Q: What is the target, and where does the binder sit?

A: It is a CPBP family intramembrane metalloprotease from Enterococcus, or possibly one domain of it. The modelled site is a largely hydrophobic helical surface with an adjoining loop.

Q: These are the starting sequences.

Target: MLSYLLFNQGIEINDASFTWFSIVNALIFAPFTEEIVNRFCLIWLNHSSILKYATLFLSSVLFSIGHQTVLSSNFYMFWTYIILGLCLGYIYIKTENIWYSITVHFAYNFIVMLVLLY

Three-helix minibinder: SPEEERRRRYEQLQTRFFMYVVLFRAELALEAGDPAAFLYALGLDGLARRARAAGDPELAEELEREAARIRRELERLRRRR

Computed backbone of the complex, before any changes:
């Protein structure tokens, strides 16, 4: 699930083996780049409330459809990623600081990784 | 004011740093034939808006050129399918 979208090159983990590169990408590089694109770049923070929250919604939809490998296996994850995107975008809007949304994204991916290991 | 100038310089540097991050991911997406490159091009246009807000129109134009380049390369890949 997360492996495809967390690999920097879009390569899916297709076997039981697991590399340190995939862990670093999943926890650091993927959340970092995803937040820069989906929140810092796409959310119009210094505009009217209508535009600000419209771009929040749009960025959350784009965030979700960007997880195509997961969606092809379980389309109901479309809604899960939209909810996650809305939460991360809301945090960005309220803090006006991309580093808070990056940190929360990191924490989310870390927790998901721990849950998957247990 | 001196504080506003420091803030603008910080924002200009941050935008340039983020440009390189987004370009790196965009190049990887294009090399893999991943349509996510479209999203990265949108991101570069977003950075261009921020560069203008920070008072750096030259960076904004650079970002817009890179976004346009990525869109052209993605369109070429799409036509070959």
């Amino acid at each position: 699930m997360l492996s495809y979208l967390l690999f920097n090159q879009g390569i899916e983990i297709n076997d039981a083996s697991f590399t340190w590169f995939s862990i670093v990408n999943a926890l650091i590089f993927a959340p970092f780049t995803e937040e820069i694109v989906n929140r810092f770049c796409l959310i119009w923070l210094n505009h009217s409330s209508i535009l600000k929250y419209a771009t929040l919604f749009l960025s959350s939809v784009l965030f979700s459809i960007g997880h195509q490998t997961v969606l092809s296996s379980n389309f109901y994850m479309f809604w899960t990623y939209i909810i996650l995107g809305l939460c991360l975008g809301y945090i960005y809007i309220k803090t006006e600081n991309i580093w808070y949304s990056i940190t929360v994204h990191f924490a989310y991916n870390f927790i998901v990784m721990l849950v998957l290991l247990y | 004011s001196p504080e506003e100038e420091r803030r603008r310089r910080y924002e200009q540097l941050q935008t340039r740093f983020f440009m390189y991050v987004v370009l790196f991911r965009a190049e990887l997406a294009l090399e893999a034939g991943d349509p996510a490159a479209f999203l990265y091009a949108l991101g570069l246009d977003g950075l261009a808006r921020r560069a203008r807000a920070a008072g750096d129109p030259e960076l904004a134009e650079e970002l817009e050129r890179e976004a346009a380049r990525i869109r052209r390369e993605l369109e070429r890949l799409r036509r070959r399918r």

How should I read your answers?

A: Structures and outcomes alike are computed predictions, not measurements. Each mutant is made from the current lead, the best binder so far, and compared with it.

Q: Characterise the effect of Phe24Val with Leu42Lys.

A: Unfavourable: predicted binding suffers. Binder Phe24 has no steady contact, while binder Leu42 grazes the target's Leu42 and Leu62. Lysine may suit those nonpolar neighbours poorly, but the mutant cannot be placed reliably on the target.

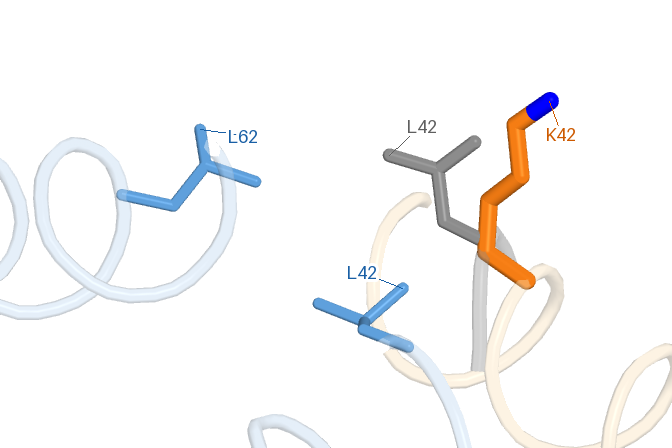
Binder Leu42Lys near target Leu42 and Leu62, with the old side chain gray, the new one orange and target residues blue. Here and below, any dashes link polar atoms that lie close in one sampled model; the text follows the consensus of the predictions, so the two can differ.

Q: How does binding shift, if at all, with Leu28Glu and Ala36Gln?

A: It is predicted to shift upward, and this becomes the current lead. Binder position 28 has no steady contact before or after. The new Gln36 brushes target Gly66, and binder Leu42 now rests against target Leu42. Neither replacement can be credited alone.

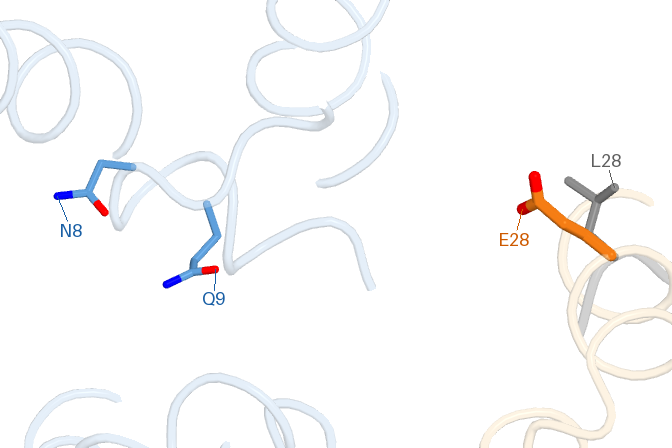
Binder Leu28Glu, with target Asn8 and Gln9.

Q: Verdict on Arg49Tyr with Arg50Leu?

A: Strongly detrimental, as modelled. In the lead, Arg49 hydrogen-bonds to the backbone of target Cys41 and lies against target Trp44. Binder Arg50 packs against target Phe40 and hydrogen-bonds to its backbone and to target Tyr92. The mutant has no dependable placement, plausibly because these polar anchors are gone.

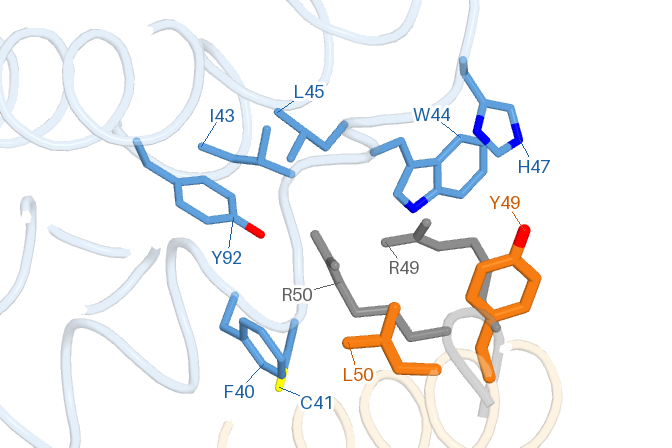
Binder Arg49Tyr and Arg50Leu near target Phe40, Cys41, Trp44 and Tyr92.

Q: Is the effect of Leu39Glu with Leu42Ser on affinity positive, negative or null?

A: Predicted to be strongly negative. Binder Leu39 covers target Val37 and Leu62, and binder Leu42 meets target Leu42. The mutant's position is uncertain, but a charged side chain and a small polar one probably match this greasy patch badly.

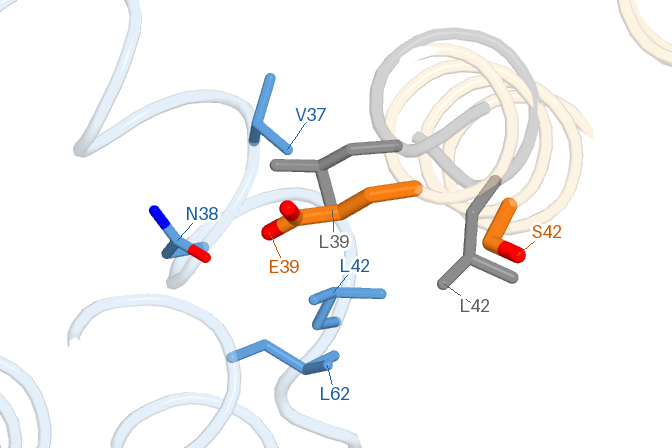
Binder Leu39Glu and Leu42Ser near target Val37, Leu42 and Leu62.

Q: Would Val22Arg, Arg25Tyr and Gln36Glu be a gain or a loss?

A: A large predicted loss. In the lead, Val22 contacts target Val37, and Gln36 skims target Gly66. Binder Arg25 lies along target Phe29 and Thr33, hydrogen-bonding to the latter. No reliable complex emerges for the mutant. New charge beside target Val37 and removal of the binder's Arg25 could both contribute.

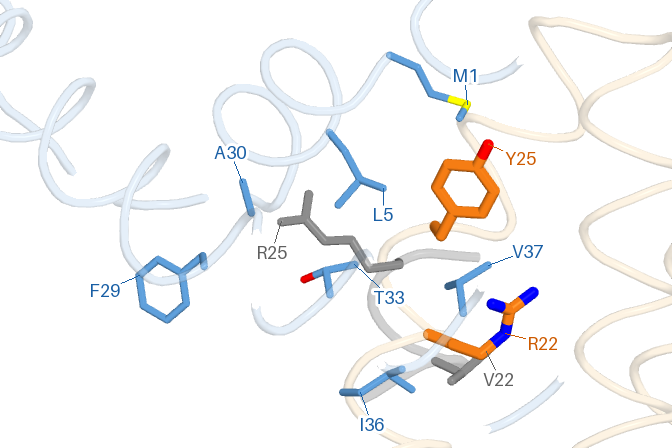
Binder Val22Arg and Arg25Tyr near target Phe29, Thr33 and Val37.

Q: Characterise the effect of Phe38Trp with Gly43Ala.

A: Favourable: predicted binding improves, and both are kept. Binder Trp38 reaches target Leu62, where phenylalanine makes no steady contact. Binder Ala43 nestles against target Val37 and Cys41, which glycine only grazes. Each adds nonpolar packing, and alanine also suits a helix, so either may help.

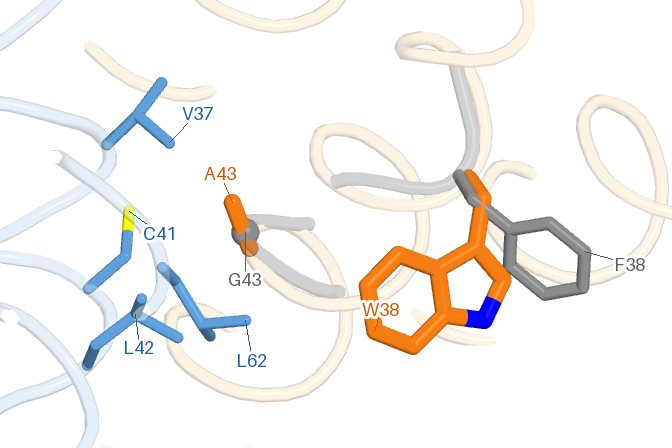
Binder Phe38Trp and Gly43Ala near target Val37, Cys41 and Leu62.

Q: How does binding shift with Phe18Trp and Arg50Trp?

A: Downward, in the prediction. At binder position 18, tryptophan keeps target Ile36 and Phe40 but trades Ile98 for Phe32 and Trp99. At 50, it keeps the backbone bond to target Phe40 and reaches Leu45, but loses the Tyr92 bond. Binder Gln14 and Val21 also lose contacts, so the bulkier rings may disturb their neighbours.

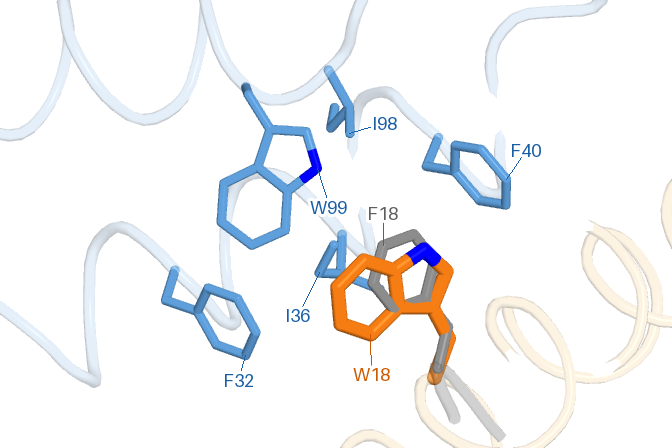
Binder Phe18Trp among target Phe32, Ile36, Phe40, Ile98 and Trp99.

Q: Verdict on Ile70Val, Arg76Glu and Arg80Ser?

A: Predicted to be beneficial, and all three carry forward. They lie in the binder's third helix, with no steady target contact before or after, so the contacts do not explain the gain.

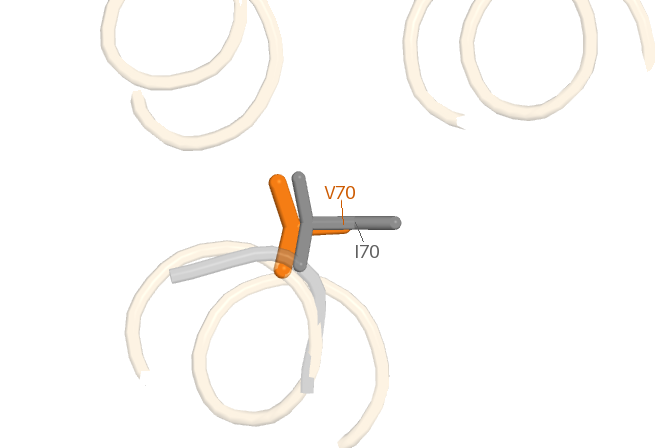
Binder Ile70Val, with no target residue close enough to draw.

Q: Is the effect of Val21Ile with Asp45Glu positive, negative or null?

A: Negative for computed affinity. Binder Val21 fits against target Phe32, Thr33 and Ile36, whereas isoleucine loses Thr33. Binder position 45 has no steady contact either way. This suggests a snug space at 21, though the replacement is not isolated.

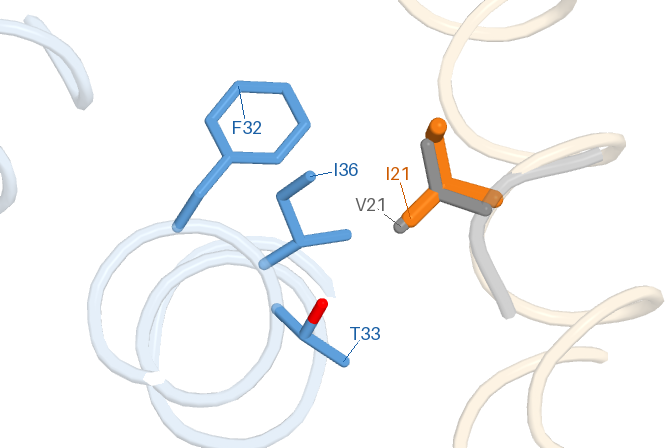
Binder Val21Ile beside target Phe32, Thr33 and Ile36.

Q: Would Leu59His with Arg81Gln be a gain or a loss?

A: A predicted gain, making this the current lead. Neither binder position, 59 in the third helix or 81 at the tail, steadily touches the target before or after. Binder Thr15 newly meets target Phe40, but any link to the replacements is indirect.

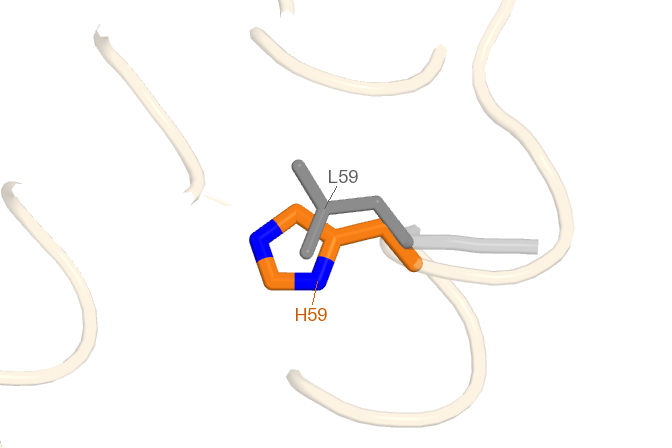
Binder Leu59His, with no target residue near enough to show.

Q: Characterise the effect of Phe18Val with Arg25Ile.

A: Unfavourable: modelled binding suffers. Valine at 18 keeps target Ile36 and Phe40 but loses Ile98 and Trp99, presumably for lack of reach. Isoleucine at 25 trades target Phe29 for Phe7 and touches Thr33 without the hydrogen bond. Binder Thr15 and Val21 lose packing too, and new contacts from binder Ala32 and Asp34 to target Tyr4 apparently cannot compensate.

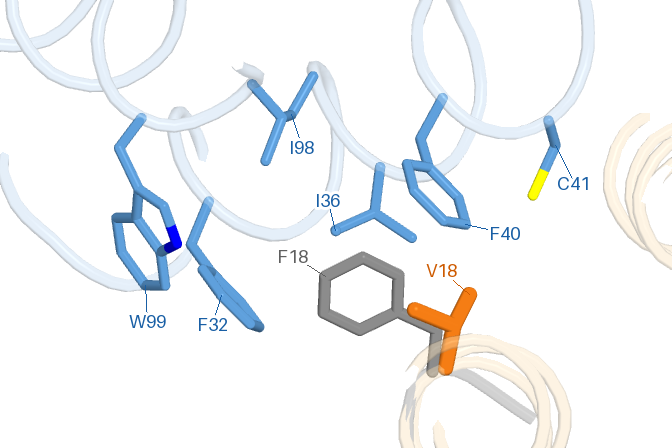
Binder Phe18Val, with target Ile36, Phe40, Ile98 and Trp99.

Q: Which way does binding shift with Phe18Met and Leu42Tyr?

A: It is expected to shift downward. Methionine, like valine, holds target Ile36 and Phe40 but misses Ile98 and Trp99. Binder Tyr42 still meets target Leu42, while binder Ala43 loses target Val37. A flexible chain at 18 may fill the site less well than a flat ring.

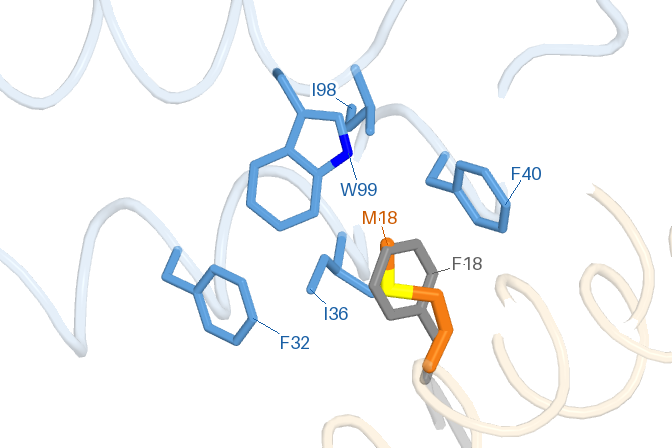
Binder Phe18Met, with target Ile36, Phe40, Ile98 and Trp99.

Q: Verdict on Arg25Ser, Leu39Pro and Arg49Gln?

A: Detrimental, by prediction. Serine loses target Phe29 and only skims Thr33. Proline gives up target Val37 and Leu62 and may strain the binder's second helix. Glutamine keeps target Trp44 but lacks the bond that arginine now makes to the backbone of target Ile43. Binder Phe24 and Leu42 also lose packing, so the cause may be shared.

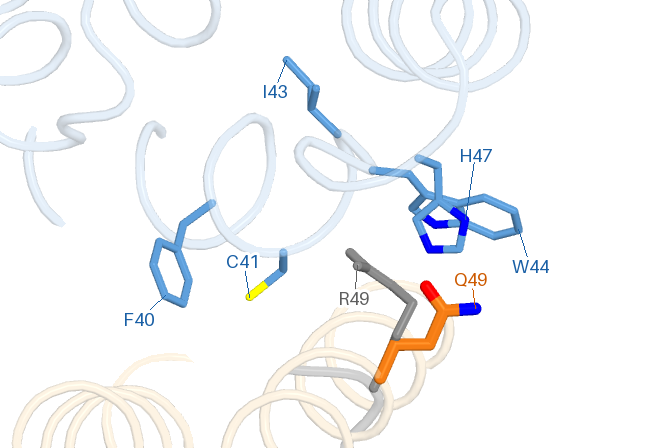
Binder Arg49Gln near target Ile43 and Trp44.

Q: Is Leu39Ile with Arg50Tyr positive, negative or null for affinity?

A: Negative, as computed. Isoleucine branches nearer the backbone than leucine and only brushes target Val37 and Leu62. Tyrosine stays against target Phe40 but loses the bonds to its backbone and to target Tyr92. Binder Thr15, Phe18 and Arg25 shed contacts too. Both shape and hydrogen bonding may matter.

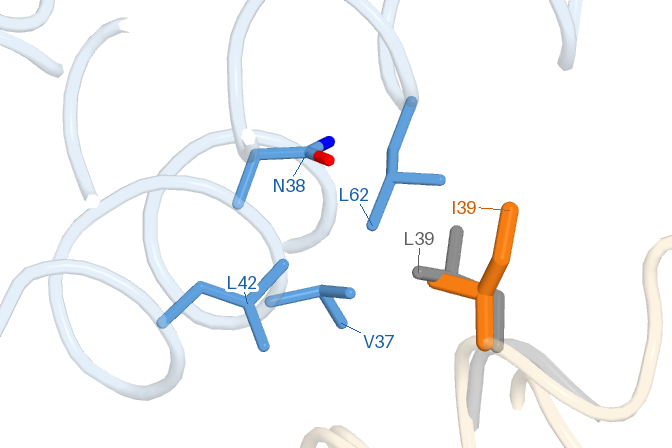
Binder Leu39Ile near target Val37 and Leu62.

Q: Would Ala43Met with Arg49Asp be a gain or a loss?

A: A large loss in predicted binding. Methionine adds target Leu42 to Val37 and Cys41. Aspartate hydrogen-bonds to target His47, abandoning Ile43 and Trp44. The binder shifts, losing contacts with target Trp99 and Phe29. Extra bulk at 43 or the changed anchor at 49 could displace it.

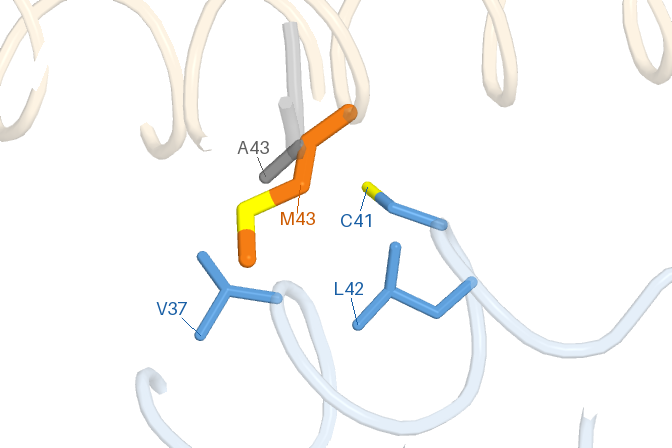
Binder Ala43Met beside target Val37, Cys41 and Leu42.

Q: Characterise the effect of Gln36Ala with Ala43Pro.

A: Unfavourable: binding is predicted to suffer. Binder position 36 swaps a faint touch on target Gly66 for one on Gln68. Proline keeps alanine's contacts and adds target Leu42, but binder Phe18, Arg25 and Leu39 lose target Trp99, Phe29 and Val37, respectively. Proline may distort the helix.

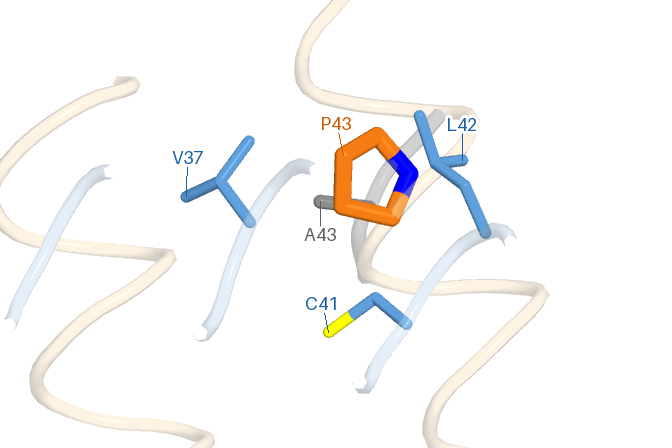
Binder Ala43Pro beside target Val37, Cys41 and Leu42.

Q: How does binding shift, if at all, with Phe17Arg and Val21Leu?

A: Modelled binding shifts downward. Binder Phe17 leans on target Phe32, a contact arginine loses. Leucine at 21, like isoleucine, keeps target Phe32 and Ile36 but drops Thr33. Binder Phe18 and Phe24 lose packing as well, suggesting that the first helix sits less well.

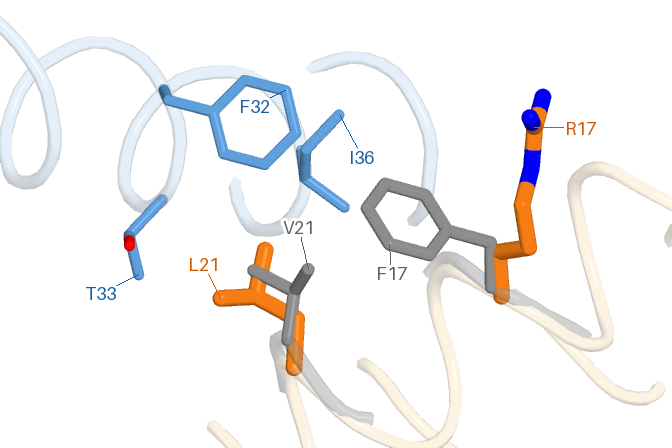
Binder Phe17Arg and Val21Leu near target Phe32, Thr33 and Ile36.

Q: Verdict on Gln36Ala with Ala43Gly?

A: Detrimental to predicted binding. Both restore starting residues. Binder Ala36 has no steady contact, and Gly43 loses target Val37 and scarcely reaches Cys41. This fits a useful role for alanine's methyl group at 43, although position 36 changes too.

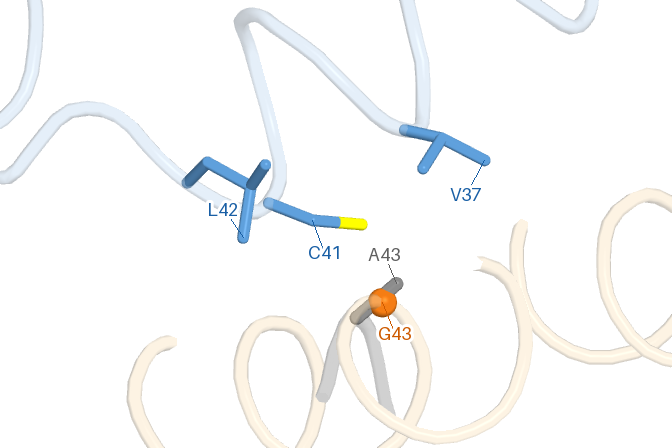
Binder Ala43Gly beside target Val37, Cys41 and Leu42.

Q: Which design is best overall?

A: The one carrying Leu28Glu, Ala36Gln, Phe38Trp, Gly43Ala, Leu59His, Ile70Val, Arg76Glu, Arg80Ser and Arg81Gln. Its predicted binding is far better than the start's, and its interface is modelled with confidence.

Its sequence: SPEEERRRRYEQLQTRFFMYVVLFRAEEALEAGDPQAWLYALALDGLARRARAAGDPEHAEELEREAARVRRELEELRRSQ

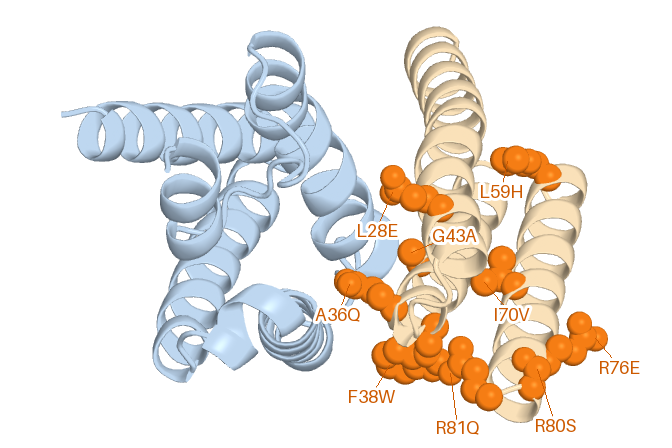
The final complex, with the target pale blue, the binder pale orange and side chains that differ from the start as orange spheres.

Q: What does this target want from a binder?

A: The predictions favour close nonpolar packing from two helices, flanked by hydrogen-bonding arginines. Since the replacements come in groups, preferences at single positions are inferences.

On the binder's first helix, they favour Phe18 spanning target Ile36, Phe40, Ile98 and Trp99, with a compact valine at 21. Aromatic rings at binder 17 and 24 cover target Phe32 and Phe29. On the second helix, they favour leucines at 39 and 42 and tryptophan at 38 over the target's Val37, Leu42 and Leu62 patch, and a small alanine at 43 against target Val37 and Cys41.

For hydrogen bonds, binder Tyr10 pairs with target Trp99, binder Arg25 with target Thr33, binder Arg49 with the target's Ile43 backbone, and binder Arg50 with the target's Phe40 backbone and Tyr92.

The predictions argue against replacing those arginines, putting charge at binder 17, 22, 39 or 42, placing proline in the second helix, or resizing the side chains at 18, 21 and 43.